Student: The target is bacterial DNA-directed RNA polymerase subunit omega: MARITVEDCLARIGDDNRFALVHLAVERIRQHRNGEPFLVEGKNKEIVMTLREIAAGKVSFDNIFDLPEQRRAQQEAEAAAATETEPENGEEAA

The starting nanobody is: EVQLLESGGGEVQPGGSLRLSCAASGFTISSDLVSWYRQAPGKQREWVSTIDEGGLTVYAESVKGRFTISRDNAKNTLYLQMSSLRAEDTAVYYCATSKSTYEGRRLIYGKAYWGQGTLVTVKP

Folding the sequences together gives this model.
């Protein structure tokens, strides 16, 4: 099984963007240390898991600050849907 | 003008320790990420460790537990404390910085600035 590397990330974002990759990874690591889940599966260490998220396109410069809000919105929608799965069609009253 | 000057390199026996310094001028070292990189002969430059503006530290797996990044804001200086040194740690060590900013929800980064490097040699 091929391991995700810094080079795989740089191929996605460009070789001159090595320092930019560090910026992105550090921000995502901060999110993970504050409880945000990994968006890829595996049992790798923190930095490798983060690099795999970036290489997979699940974490990017464009979405990095949206991810925690998107997760919270997803959780709130699921909680609201769970409340809404009470019979809404009047069967509740019956 | 951003300038970075590494020092503290030298020869050391396996298992030994060194502390590298990176004196910064032209910016405040705590204002953005600062990092250590290294380059062994014939190899690509490799990221070693980063400390961000809030003090969060991250390490490459190959050095985690042996190296400690820190900074002294009063001296505007970045440090790398290296211990349990191995032959594979032999390299020229560089400090580097780049400004990052945010445009709405998008992370934007500036040009990277590099020091000239300091040589660490771990004897076989």
């Amino acid at each position: 099984m091929a391991r995700i590397t810094v080079e795989d990330c740089l191929a996605r974002i460009g070789d001159d963007n090595r320092f930019a990759l560090v910026h992105l990874a550090v921000e995502r690591i901060r999110q993970h240390r504050n409880g945000e889940p990994f968006l890829v599966e595996g049992k790798n260490k923190e930095i490798v898991m983060t690099l795999r998220e970036i290489a997979a396109g699940k974490v990017s410069f464009d979405n990095i600050f949206d991810l925690p809000e998107q997760r919270r919105a997803q959780q709130e929608a699921e909680a609201a849907a769970a409340t809404e799965t009470e019979p809404e069609n009047g069967e509740e009253a019956a | 003008e951003v300038q970075l000057l590494e020092s503290g390199g030298g020869e050391v026996q396996p298992g030994g320790s060194l502390r590298l310094s990176c004196a910064a001028s032209g910016f405040t070292i705590s204002s953005d990420l600062v990092s250590w990189y290294r380059q062994a002969p014939g190899k690509q430059r490799e990221w070693v460790s980063t400390i961000d503006e809030g003090g969060l530290t991250v390490y490459a797996e190959s050095v985690k537990g042996r190296f400690t990044i820190s900074r002294d804001n009063a001296k505007n200086t970045l440090y790398l404390q290296m211990s349990s040194l191995r032959a594979e740690d032999t390299a020229v060590y560089y400090c580097a910085t780049s400004k990052s900013t945010y445009e709405g929800r998008r992370l934007i980064y500036g040009k990277a600035y590099w020091g000239q490097g300091t040589l660490v040699t771990v004897k076989p």

Every structure and outcome here is a computer prediction, not a measurement.

Does the nanobody with D52→P + R106→G retain, exceed, or fall short of the starting design's binding?

Tutor: It is predicted to retain it, in a different pose. CDR2's D52 and CDR3's R106 give up salt bridges to target R30 and D62, respectively. Proline meets target H23, while glycine finds no lasting partner. The start remains the current lead.

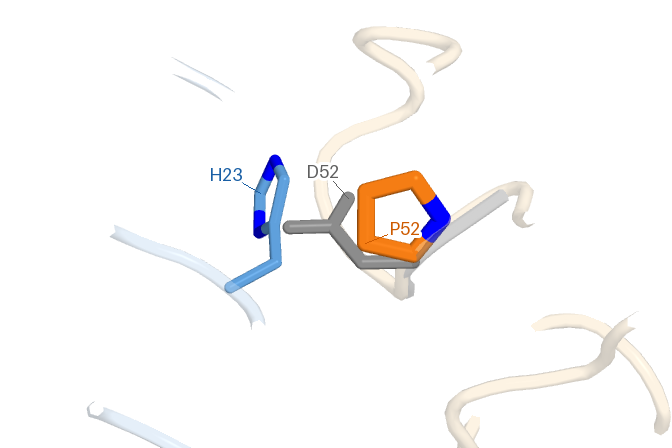
D52→P near target H23, with the old binder overlaid on the new pose (old side chain gray, new orange, target blue). Throughout, dashed lines are the polar contacts of just the one model drawn; the text follows the consensus of the predictions, so the two can differ.

Student: Briefly: A96→I and binding?

Tutor: Impairs it, in the prediction. CDR3's A96 rests against target F19, and with isoleucine the nanobody cannot be placed reliably. The branched side chain may need too much room.

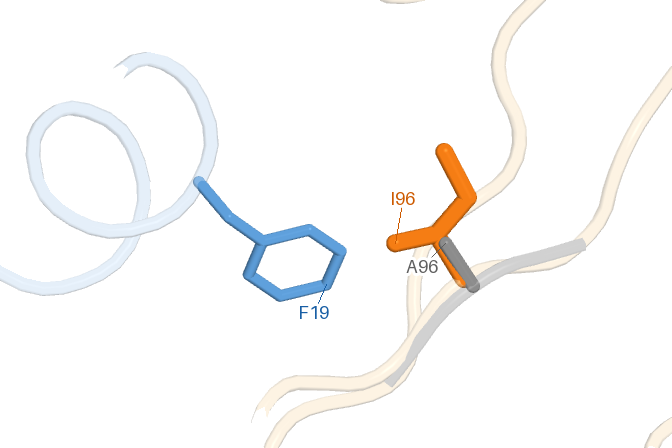
A96→I near target F19, overlaid on the earlier pose.

Student: Is A112→P worth pursuing?

Tutor: Yes, it is predicted to bind better and becomes the current lead. This CDR3 position touches target F19 either way, while binder Y109 gains target H23 and binder L107 stops packing against target F61. Proline may usefully stiffen the loop.

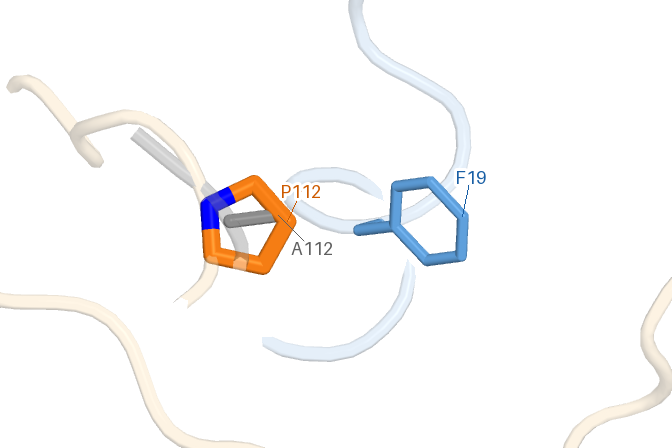
A112→P beside target F19.

Student: Up, down, or flat: binding after T50→I?

Tutor: Down, as modelled. Both residues contact target V26 from CDR2, so the greasier side chain adds no partner, and binder Y109 loses target F61.

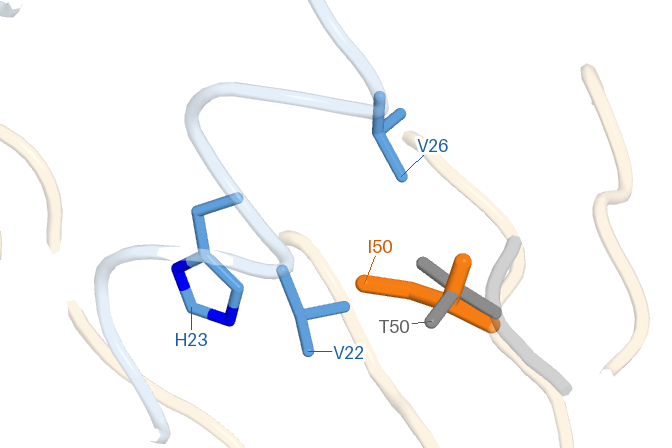
T50→I with target V22, H23 and V26.

Student: Before I order V58→W + R106→W, does it hurt binding?

Tutor: Yes, predicted binding suffers badly, and no dependable pose emerges. In the current lead, CDR2's V58 nestles against target V26 and I29, while binder R106 touches target F61 and pairs with D62. Added bulk or lost charge could matter, but neither substitution can be blamed alone.

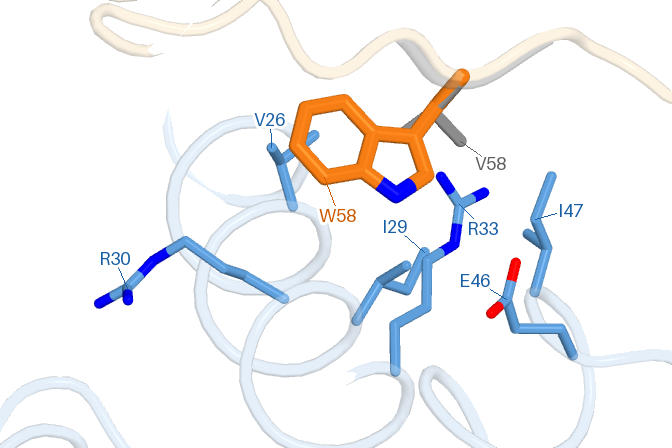
V58→W near target V26, I29, R30 and R33, overlaid on the earlier pose.

Student: Does K99→L + R105→G match, exceed, or fall short of the current lead's binding?

Tutor: It is predicted to fall short, with an uncertain pose. In CDR3, K99 has no consistent target contact, whereas R105 forms a salt bridge with target D66. Two positive charges go at once, and this design cannot separate their effects.

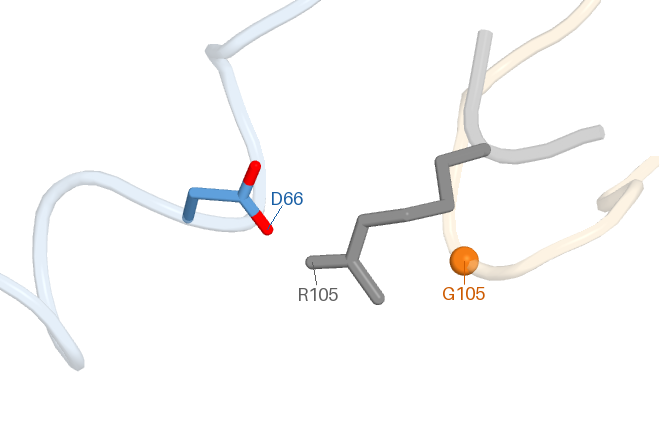
R105→G beside target D66.

Student: Briefly: V58→Y and binding?

Tutor: Expected to impair it. Tyrosine keeps target V26 and I29, and binder E53 gains a salt bridge to target R30. However, binder L56, T57 and E61 lose contacts with target R30, R33 and K45, respectively, suggesting that the ring displaces its neighbours.

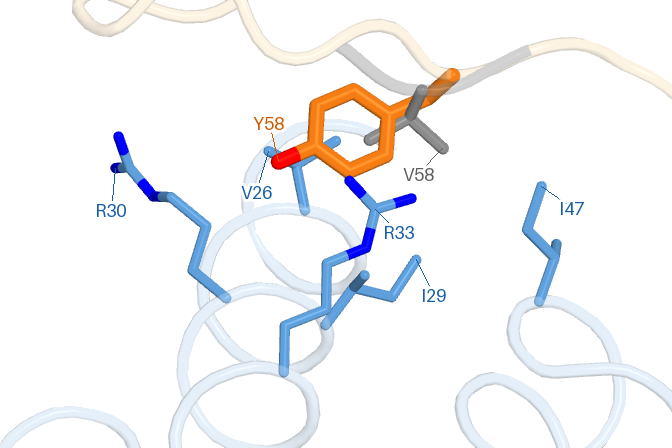
V58→Y among target V26, I29, R30, R33 and I47.

Student: Is V58→F worth pursuing?

Tutor: No, it is predicted to bind worse. Phenylalanine adds target R30 and R33 to valine's partners, and binder E53 again pairs with R30, but binder S98 loses a hydrogen bond to target H23. Every aromatic tried here appears in a poorer design, so the site probably prefers something compact.

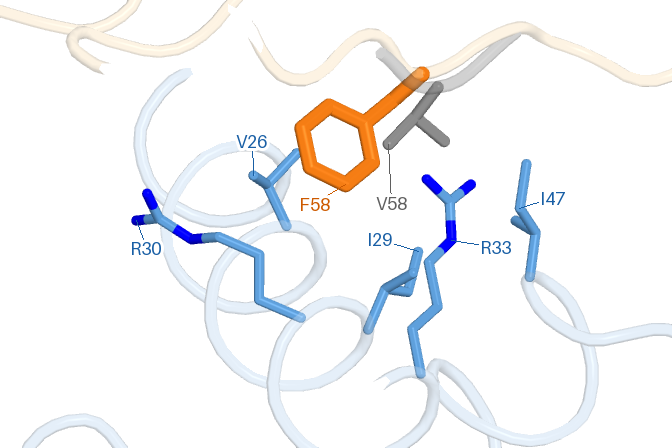
V58→F among target V26, I29, R30, R33 and I47.

Student: Up, down, or flat after L56→Y?

Tutor: Predicted binding goes down. CDR2's L56 lies against target R30 and R33, and tyrosine leaves the pose unresolved. Leucine may fit the arginines' hydrocarbon stems better.

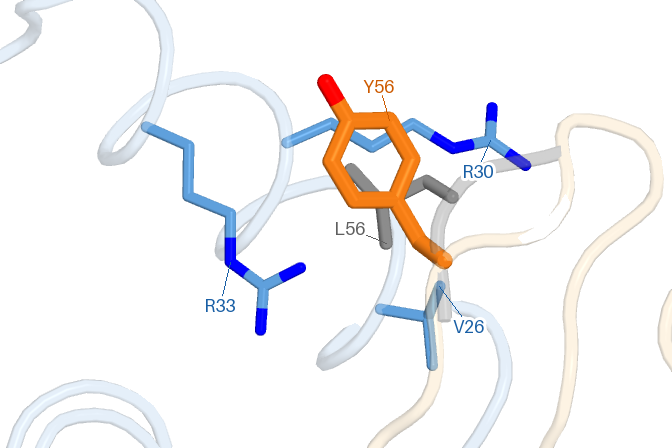
L56→Y with target V26, R30 and R33.

Student: Before Y102→R + Y109→V goes on the order sheet, does it hurt binding?

Tutor: No, it is predicted to help, and both CDR3 substitutions join the current lead. Position 102 keeps target F65 and adds a salt bridge to E69. Position 109 keeps target A20 and H23, trading F61 for F19. Binder R105 gains backbone hydrogen bonds to target I64 and F65, and binder S100 replaces S98 in bonding to H23. The loop seems to reseat, with credit going to the pair.

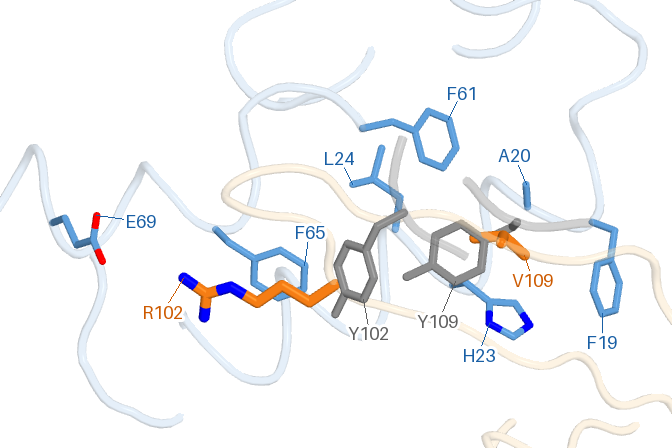
Y102→R + Y109→V with target F19, A20, H23, F61, F65 and E69.

Student: Does P112→V retain, exceed, or fall short of that binding?

Tutor: Retains it, by prediction. Valine only grazes target F19, binder S98 and V109 lose F19, and binder V58 loses target V26. The contacts don't explain why this costs so little. The current lead keeps proline.

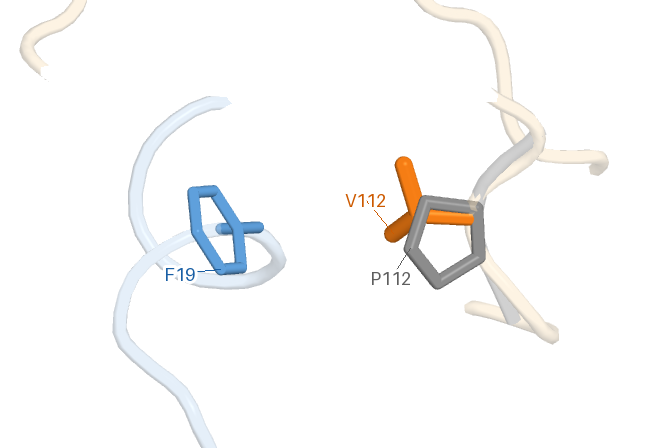
P112→V beside target F19.

Student: Briefly: R105→G alone and binding?

Tutor: Improves it, as computed, making this the current lead. The packing and salt bridge with target D66 vanish, but the backbone bonds to target I64 and F65 persist, and glycine may ease that conformation. This casts suspicion on K99→L in the earlier pair, although the surrounding loop has since changed.

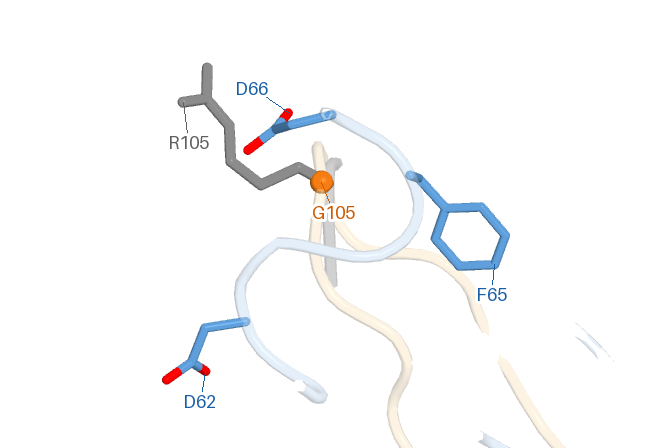
R105→G with target D62, F65 and D66.

Student: Is the reversal R102→Y worth pursuing?

Tutor: No, predicted binding is worse. Either residue contacts target F65, but binder G105 loses its backbone bonds, and binder L107 exchanges target H23 for I64. The current lead lacks the bridge to target E69, so arginine's advantage may lie in how the loop sits.

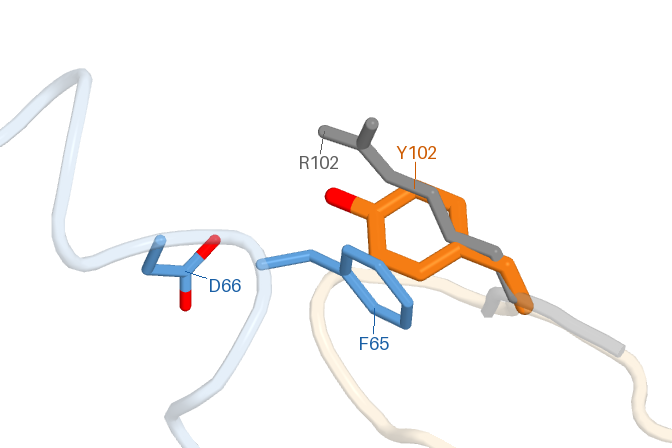
R102→Y near target F65 and D66.

Student: Up, down, or flat after L107→Y?

Tutor: Flat, in the prediction, so leucine stays. This CDR3 position still touches target H23, L24 and F65 and keeps its backbone bond to F61, though packing shifts from F61 to I64. Binder S98 regains its hydrogen bond to target H23. There appears to be room for either side chain.

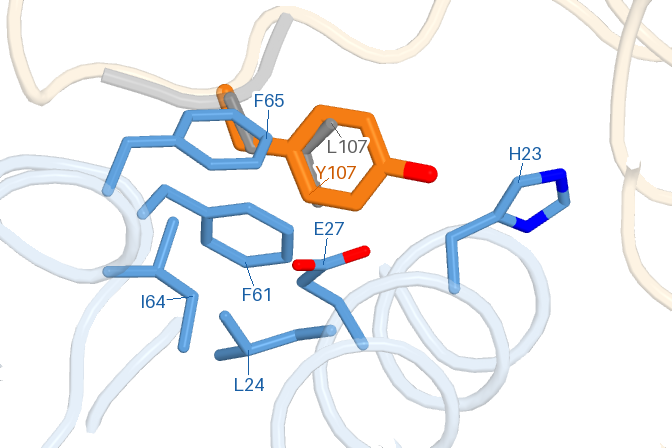
L107→Y among target H23, L24, F61, I64 and F65.

Student: Before I order S98→N + R102→Y, does it hurt binding?

Tutor: Yes, binding is expected to suffer. CDR3's position 98 switches from target F19 to H23, binder V109 also loses F19, and position 102 keeps target F65. Since R102→Y is unfavorable alone, asparagine's share is unclear.

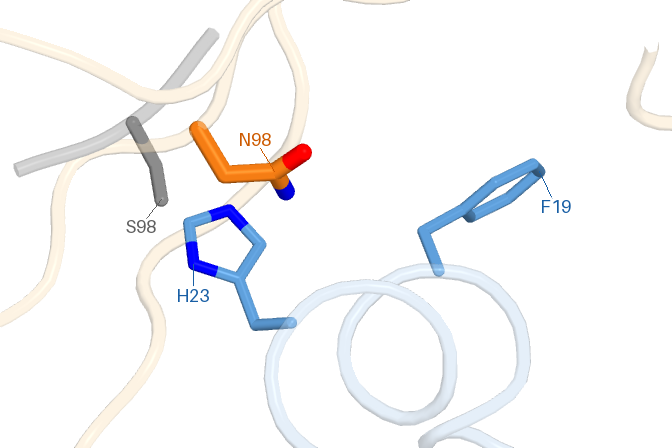
S98→N near target F19 and H23.

Student: Does L56→V + R102→G retain, exceed, or fall short of the current lead's binding?

Tutor: It is predicted to fall far short, with no trustworthy pose. Valine shortens the side chain lying against target R30 and R33, and glycine removes one touching target F65. Either loss, or both, could be responsible.

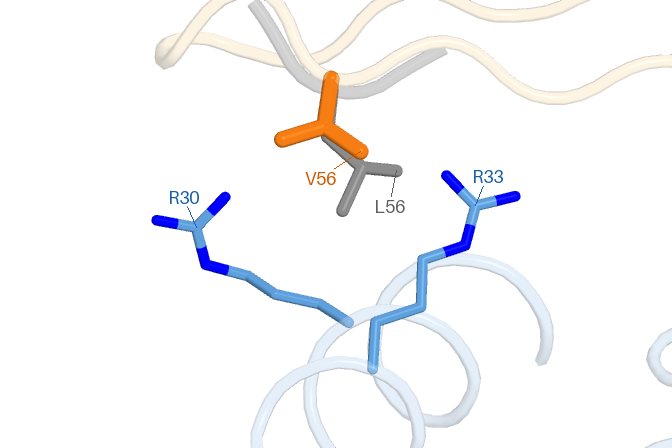
L56→V near target R30 and R33, overlaid on the earlier pose.

Student: Which design is best overall?

Tutor: The one carrying Y102→R + R105→G + Y109→V + A112→P, all in CDR3. It is predicted to bind far better than the start, with a confidently modelled interface: EVQLLESGGGEVQPGGSLRLSCAASGFTISSDLVSWYRQAPGKQREWVSTIDEGGLTVYAESVKGRFTISRDNAKNTLYLQMSSLRAEDTAVYYCATSKSTREGGRLIVGKPYWGQGTLVTVKP

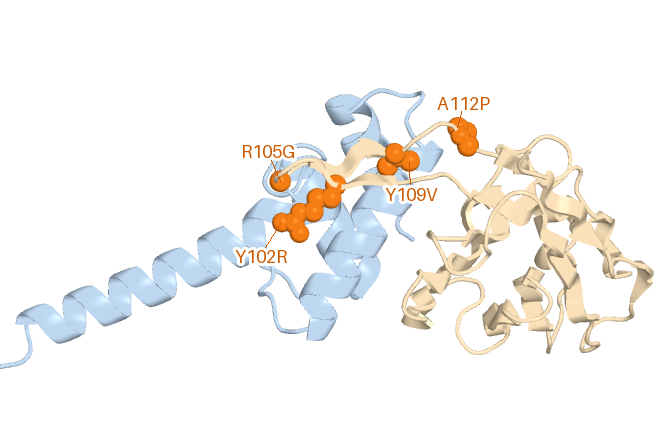
The final complex, with the target pale blue, the binder pale orange and side chains that differ from the start as orange spheres.

Student: What does this target want from a binder?

Tutor: The predictions favor close, largely hydrophobic packing along its helices. Binder Y37, S98, V109, P112 and W114 surround target F19, while binder L33, T50 and V58 cover target V26. Binder L56 lies against target R30 and R33. Binder D52, E61 and R106 supply opposite charges to target R30, K45 and D62, although a different pose manages without D52 and R106.

Along target F61 to F65, they favor backbone hydrogen bonds from CDR3, with arginine at binder position 102, glycine at 105, and leucine or tyrosine at 107. Position 112 suits proline or valine.

They disfavor isoleucine at binder positions 50 and 96, aromatics at 58, and tyrosine at 56 or 102. Here a larger side chain can reach more of the target and still lower predicted binding.